User: A lone aspartate is the only charged residue in a patch of strands and loops on my target, the type II secretion system protein GspG from Pseudomonadota. What makes a minibinder better against it?

Target: MARPPPPAAPPHRPAPALIVPNVIGRADDARATAARTDVNNLMQALKLYRLDNQRYPTADQGLQALLTRPTAGPAAPNWKPYVEKLPSDPWGKPYQYLNPGIKGEIDVFSLGADGQPGGEGNNADIGSWQ

Starting binder, 70 residues: GEESEEEKKARRERILQELRARLAKAKGLPKTREALLKRLENEKDPDKLLLHGQVEVNRFLAAVAAAAAQ

Structure prediction before any mutation:
């Protein structure tokens, strides 16, 4: 008695979608990892700024207050340099700073590849709330 | 969910007032400023207003500063 053959279409090729998305995804994962690192470093600098100066920078003072002593808005009486430079995100855009924040008291984030708030995948925001 | 409609409305109003105050300091690009203000006033979701509004206000103020440097 012959066994029924396997279906006429056994795997006719390897899982090509697995290979192709993984290669593309690795480049995007590297950028997301770099943005995560920058966001974490900026948050640490901001927390030290608040510890020294009793408040986070205002929205108008911005992340620049980590690099240079603010000259407008609430004084930073115990100001020190908190960063040597302000990084750009891996897509060449500035990091965003919210005071007040949506998720936390303040938020820091990259807008991702499309430079727009929100999105998915490569376009997803990478933020301090994560 | 956990935030009431009244709390969302109050939070939205505070966000909008802050963004207006930042824009009021701008010295240049008055038509662009007015168009931006209208867009901010039309956004009723406080999370979208804060997120999109901060990005647009930051970009607008940078454009004002660049024009002033000429």
């Amino acid at each position: 008695m012959a066994r029924p053959p396997p279906p006429a279409a056994p795997p006719h090729r390897p899982a090509p979608a697995l290979i192709v998305p993984n290669v593309i995804g690795r480049a995007d994962d590297a950028r997301a990892t770099a943005a995560r690192t920058d966001v974490n470093n900026l948050m640490q600098a901001l927390k030290l700024y608040r510890l020294d100066n009793q408040r986070y920078p205002t929205a108008d003072q911005g992340l620049q207050a980590l690099l240079t002593r603010p000259t407008a808005g609430p004084a930073a009486p115990n100001w020190k340099p908190y960063v040597e430079k302000l990084p750009s995100d891996p897509w060449g855009k500035p990091y965003q700073y919210l005071n007040p924040g949506i998720k936390g008291e303040i938020d820091v984030f990259s807008l991702g590849a499309d430079g727009q708030p929100g999105g998915e995948g490569n376009n997803a925001d990478i933020g301090s709330w994560q | 969910g956990e935030e009431s409609e009244e709390e969302k409305k109050a939070r939205r109003e505070r966000i909008l007032q802050e963004l207006r105050a930042r824009l009021a300091k701008a010295k240049g690009l008055p038509k662009t400023r007015e168009a931006l203000l209208k867009r901010l006033e039309n956004e009723k979701d406080p999370d979208k207003l804060l997120l999109h509004g901060q990005v647009e206000v930051n970009r607008f103020l940078a454009a004002v500063a660049a024009a002033a440097a000429q």

Advisor: The structures here are modeled, so every effect on binding is a prediction rather than a measurement. Each mutant of the binder is compared with the working design, the best so far. That begins as your starting sequence, which has no reliable placement on GspG.

User: Tell me if D47->E + R59->K compromises binding.

Advisor: No, predicted binding is about the same. Both helix 3 mutations preserve charge, and the binder still finds no definite place on the target. Neither is kept.

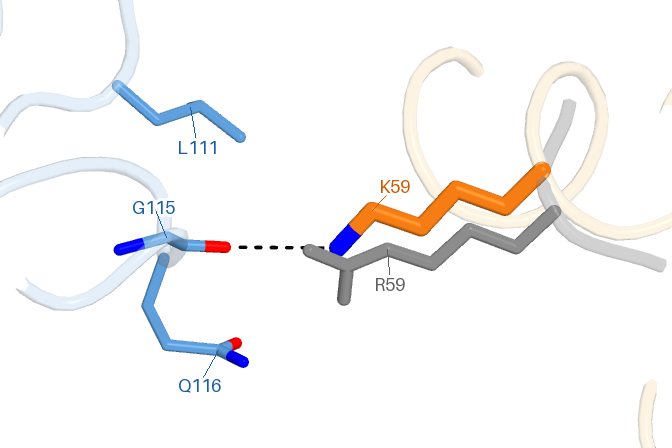
Binder R59->K, with the old side chain gray, the new one orange, and target L111, G115 and Q116 blue. The close-ups each come from a single predicted structure, whose polar contacts are dashed; the text follows the consensus of the predictions, so the two can differ.

User: Could L61->V + A65->R weaken the interaction with the target?

Advisor: Unlikely; it is predicted to strengthen it. The binder now settles into place, with R65 on helix 3 hydrogen bonding to the backbone of target D60 and V61 grazing that same loop residue. Arginine offers reach and hydrogen bond donors that alanine lacks, though neither mutation can be credited alone. Both enter the working design.

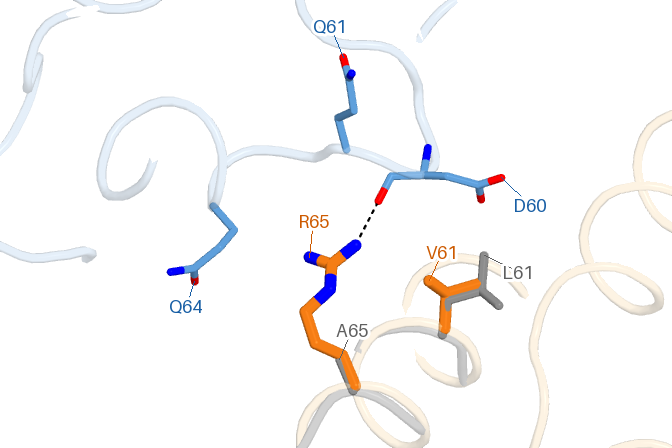
Binder L61->V + A65->R near target D60, Q61 and Q64, with the old binder laid onto the new pose.

User: Could Q54->V give the binder a tighter hold on the target?

Advisor: No, a far looser hold is predicted. Q54, on helix 3, rests against target L98 and hydrogen bonds to the backbone of target P100. Valine's short, nonpolar side chain cannot make that bond, which may explain why the mutant has no dependable placement.

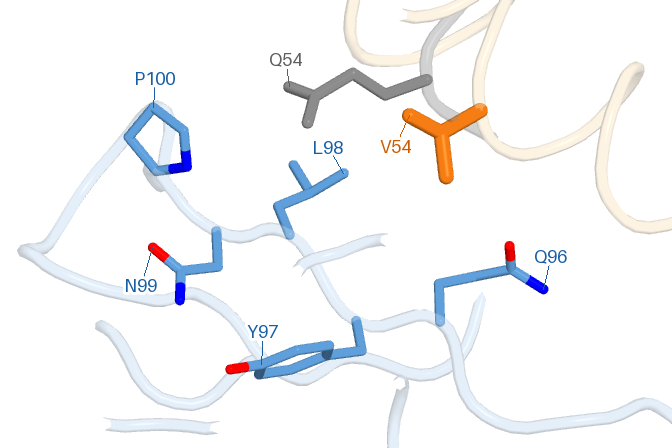
Binder Q54->V beside target L98, N99 and P100.

User: Tell me if Q54->W compromises binding.

Advisor: Yes, predicted binding is badly compromised, and the binder's position becomes uncertain. Tryptophan has a hydrogen bond donor, but its bulky, rigid ring probably cannot reproduce glutamine's fit against target L98 and P100.

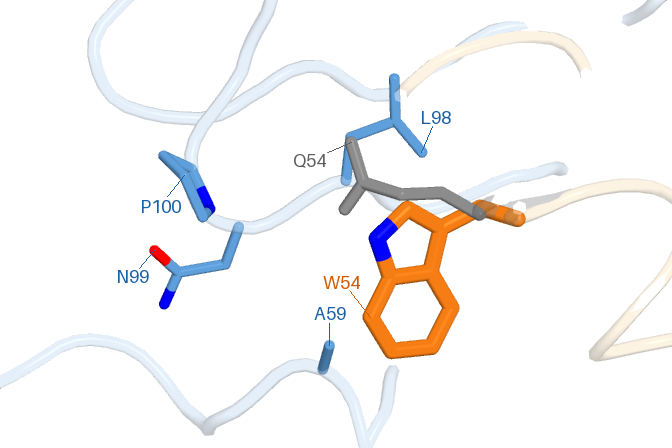
Binder Q54->W with target A59, L98 and P100.

User: Could R22->K + H52->F weaken the interaction?

Advisor: Yes, it is expected to weaken it greatly. In the working design, R22 on helix 1 forms a salt bridge with target D60, and H52 on helix 3 lies against target P117. The mutant has no clear binding mode, although lysine keeps the charge. This pair alone cannot show which mutation is responsible.

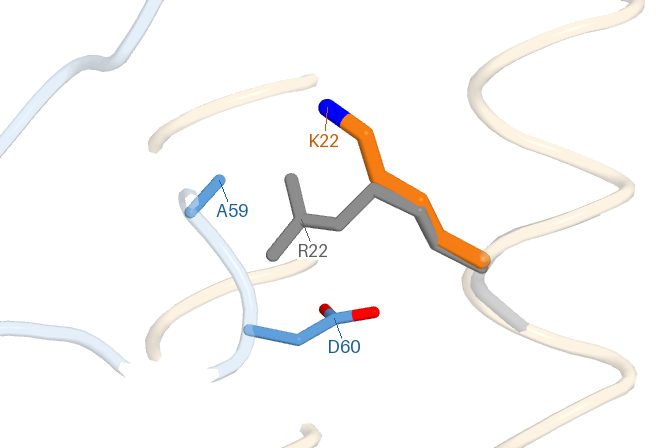
Binder R22->K near target A59 and D60, with the mutant laid onto the earlier pose.

User: Could L50->I + R65->Y tighten the hold?

Advisor: No, the modeled hold is looser. Either side chain at binder position 50, on helix 3, sits against target I102. Binder Y65, however, only brushes target D60, where arginine bonds to the backbone. That lost bond is a plausible cause, but the two mutations are not separated.

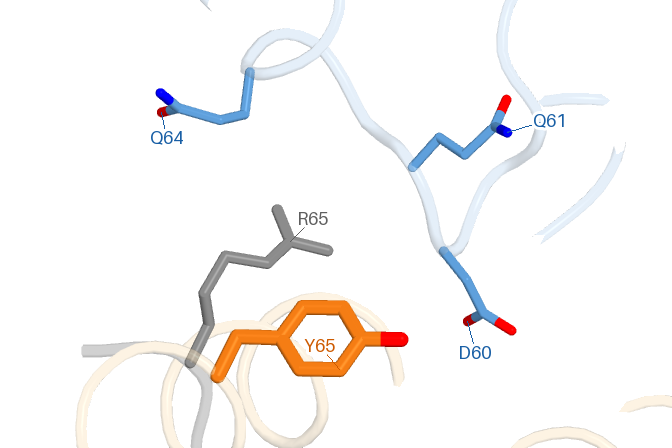
Binder R65->Y beside target D60, Q61 and Q64.

User: Tell me if R22->L + K44->N compromises binding.

Advisor: Yes, severely, in the prediction, which no longer places the binder with confidence. Leucine cannot form a salt bridge with target D60, while binder K44 sits in a loop with no lasting target contact to lose. Suspicion therefore leans toward R22->L.

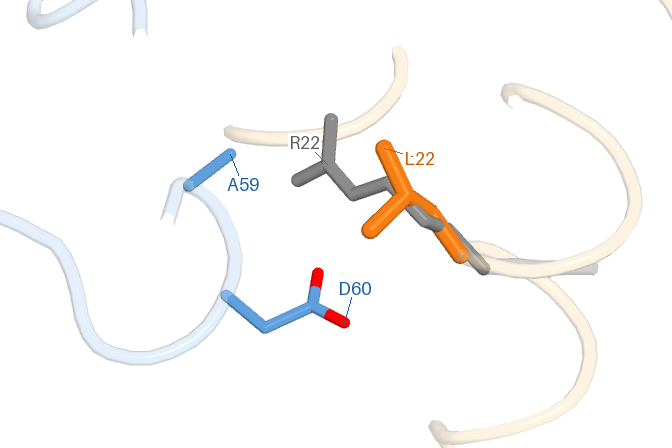
Binder R22->L near target A59 and D60, with the mutant laid onto the earlier pose.

User: Could L51->F + V55->F weaken the interaction?

Advisor: Yes, a much weaker interaction is predicted. On helix 3, L51 nestles against target I102 and P117, and V55 lightly meets target Q96, L98, F109 and P117. With two phenylalanines, no convincing complex emerges. The rings may together be too bulky for this surface.

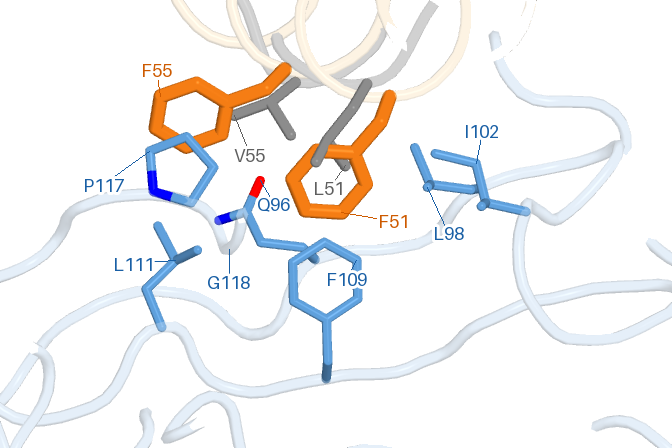
Binder L51->F + V55->F among target Q96, L98, I102, F109 and P117.

User: Could R22->Q give the binder a tighter hold?

Advisor: No, the computed hold is far looser, with no settled placement. Glutamine can hydrogen bond but has no charge to pair with target D60. This single mutation shows that the prediction depends on binder R22 itself.

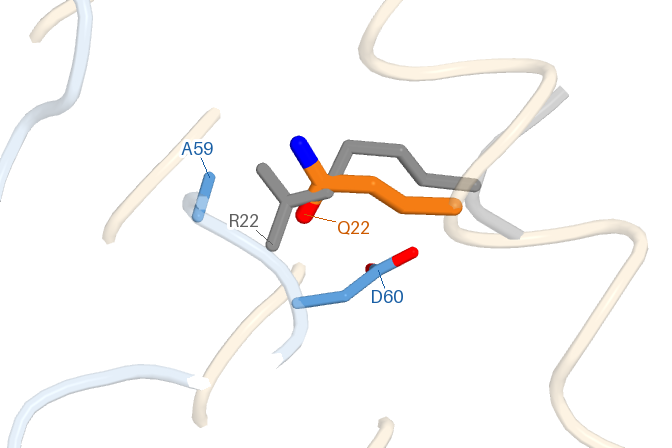
Binder R22->Q beside target A59 and D60.

User: Tell me if H52->F alone compromises binding.

Advisor: It doesn't; it strengthens predicted binding, and F52 joins the working design. Both rings lie against target P117, but the less polar phenylalanine probably suits proline's hydrocarbon ring better. This also points to lysine as the problem in R22->K + H52->F, suggesting that positive charge alone is not enough opposite target D60.

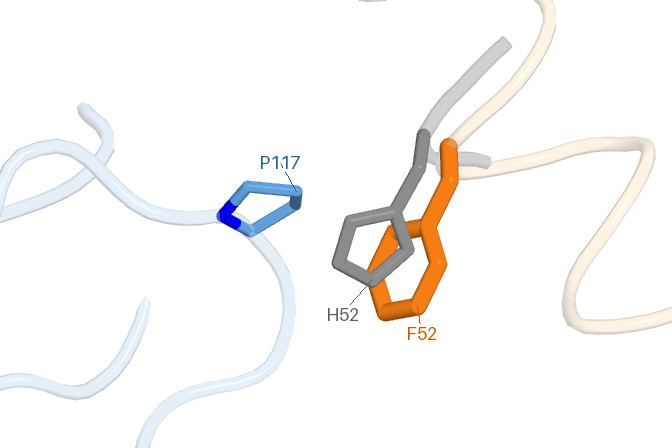
Binder H52->F beside target P117.

User: Could R22->Y weaken the interaction?

Advisor: Yes, a sharp weakening is expected. Binder R22 now presses against target A59 and D60 as well as making its salt bridge, whereas tyrosine leaves the placement unresolved. Arginine's combination of length, charge and a flat, forked tip seems to be what this loop favors.

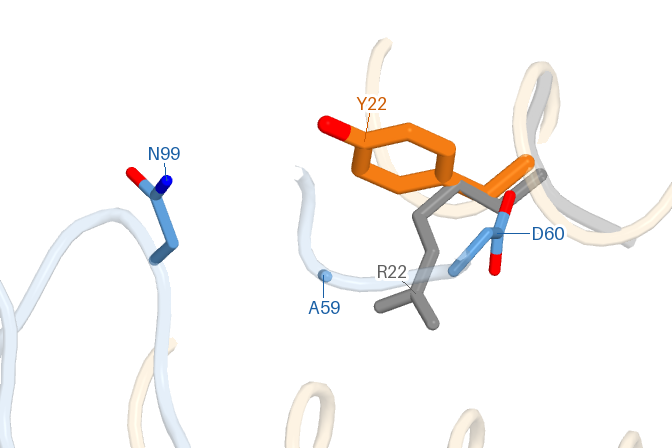
Binder R22->Y near target A59, D60 and N99, with the mutant laid onto the earlier pose.

User: Could Q54->E tighten the hold?

Advisor: No, the predicted hold is much looser, and the binder has no trustworthy position. Glutamate has nearly glutamine's shape, but its charged tip cannot donate a hydrogen bond to the backbone carbonyl of target P100. Shape alone appears insufficient.

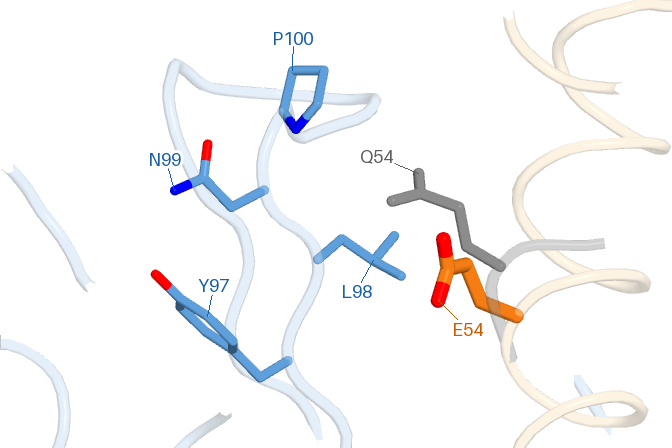
Binder Q54->E with target Y97, L98, N99 and P100.

User: Tell me if L29->G compromises binding.

Advisor: Yes, modeled binding suffers heavily. Neither residue at this binder loop position touches the target consistently, and binder Q54 even gains a hydrogen bond to the backbone of target N99, so the contacts don't explain it. Glycine might loosen the binder's own fold.

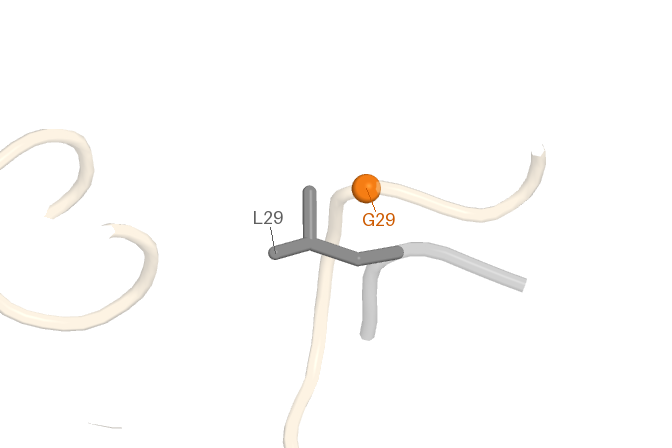
Binder L29->G, with no target residue close enough to draw.

User: Could R59->L weaken the interaction?

Advisor: Yes, it is predicted to weaken it greatly. R59, on helix 3, hydrogen bonds to the backbone of target G115, while leucine merely skims target Q96. Losing arginine's reach or charge may be the cost.

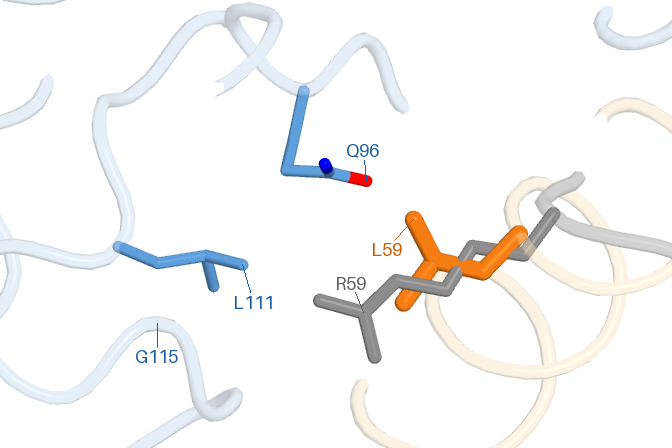
Binder R59->L near target Q96, L111 and G115.

User: Could R59->H give the binder a tighter hold?

Advisor: No, a far looser hold is expected. Histidine trades the bond to target G115 for one to target Q96, and binder V61 settles more closely on target D60. These new contacts apparently do not make up for the long, charged arginine.

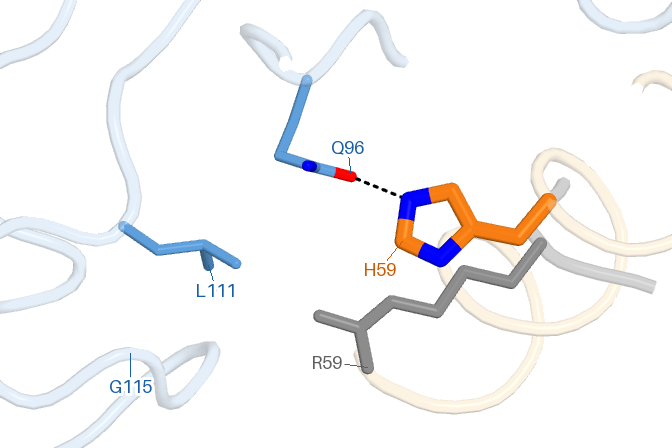
Binder R59->H near target Q96, L111 and G115.

User: Tell me if Q54->N compromises binding.

Advisor: Yes, predicted binding falls steeply, with no well-defined complex. Asparagine keeps the amide but is one carbon shorter, probably too short to lie along target L98 and still reach the backbone of target P100.

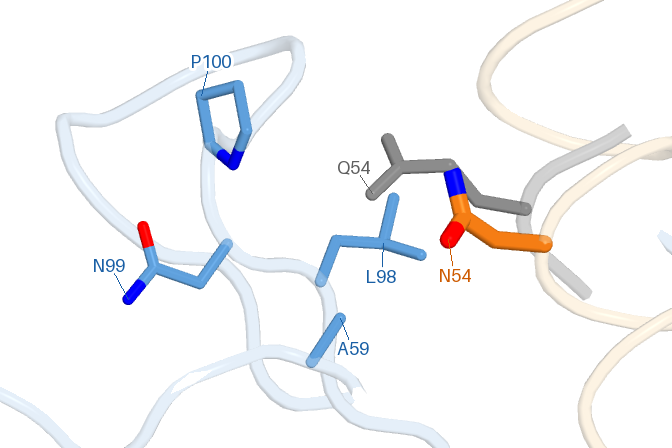
Binder Q54->N with target A59, L98 and P100.

User: Could V55->L weaken the interaction?

Advisor: Unlikely; the prediction is a stronger one, and L55 is carried forward. Where valine only grazes the surface, leucine packs against Q96 and L98 on a target strand, plausibly filling a gap with its extra length. The gain comes even though binder L51 loses its packing with target P117 and binder R59 its bond to target G115, so that bond is evidently dispensable here.

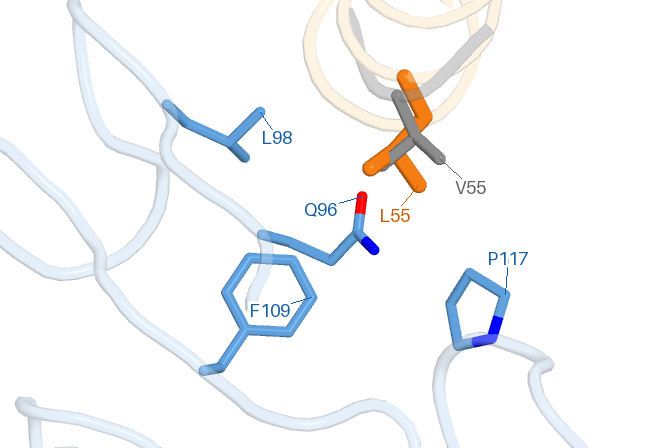
Binder V55->L among target Q96, L98, F109 and P117.

User: Which design is best overall?

Advisor: The one carrying H52->F + V55->L + L61->V + A65->R. It is predicted to bind far better than the start, with moderate confidence in the modeled interface.

Final binder: GEESEEEKKARRERILQELRARLAKAKGLPKTREALLKRLENEKDPDKLLLFGQLEVNRFVAAVRAAAAQ

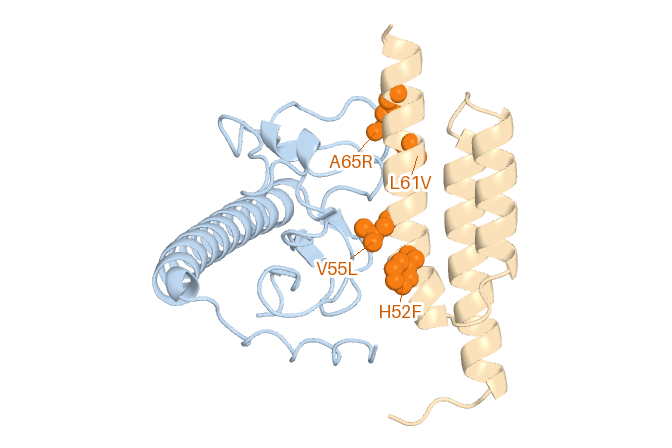
The final complex, with the target pale blue, the binder pale orange, and side chains that differ from the start as orange spheres.

User: What does this target want from a binder?

Advisor: The predictions favor a helix with a nonpolar face, supported by hydrogen bonds to the target's backbone. Binder L50 and L51 cover target I102, binder F52 sets an aromatic ring on target P117, and binder L55 reaches target Q96 and L98 better than valine does.

Among polar residues, they favor glutamine at binder position 54, apparently for both its length and its ability to donate a bond to target P100. Binder N58 bonds to the backbone of target Y97, though no mutant tests it. Two binder arginines meet target D60, R22 through a salt bridge from helix 1 and R65 through a backbone bond.

The predictions disfavor replacing binder R22 or Q54, even with close relatives, and placing phenylalanines at binder positions 51 and 55 together. They also count against L50->I + R65->Y, leucine or histidine in place of binder R59, and glycine in place of binder L29, even though that loop residue lies away from the interface.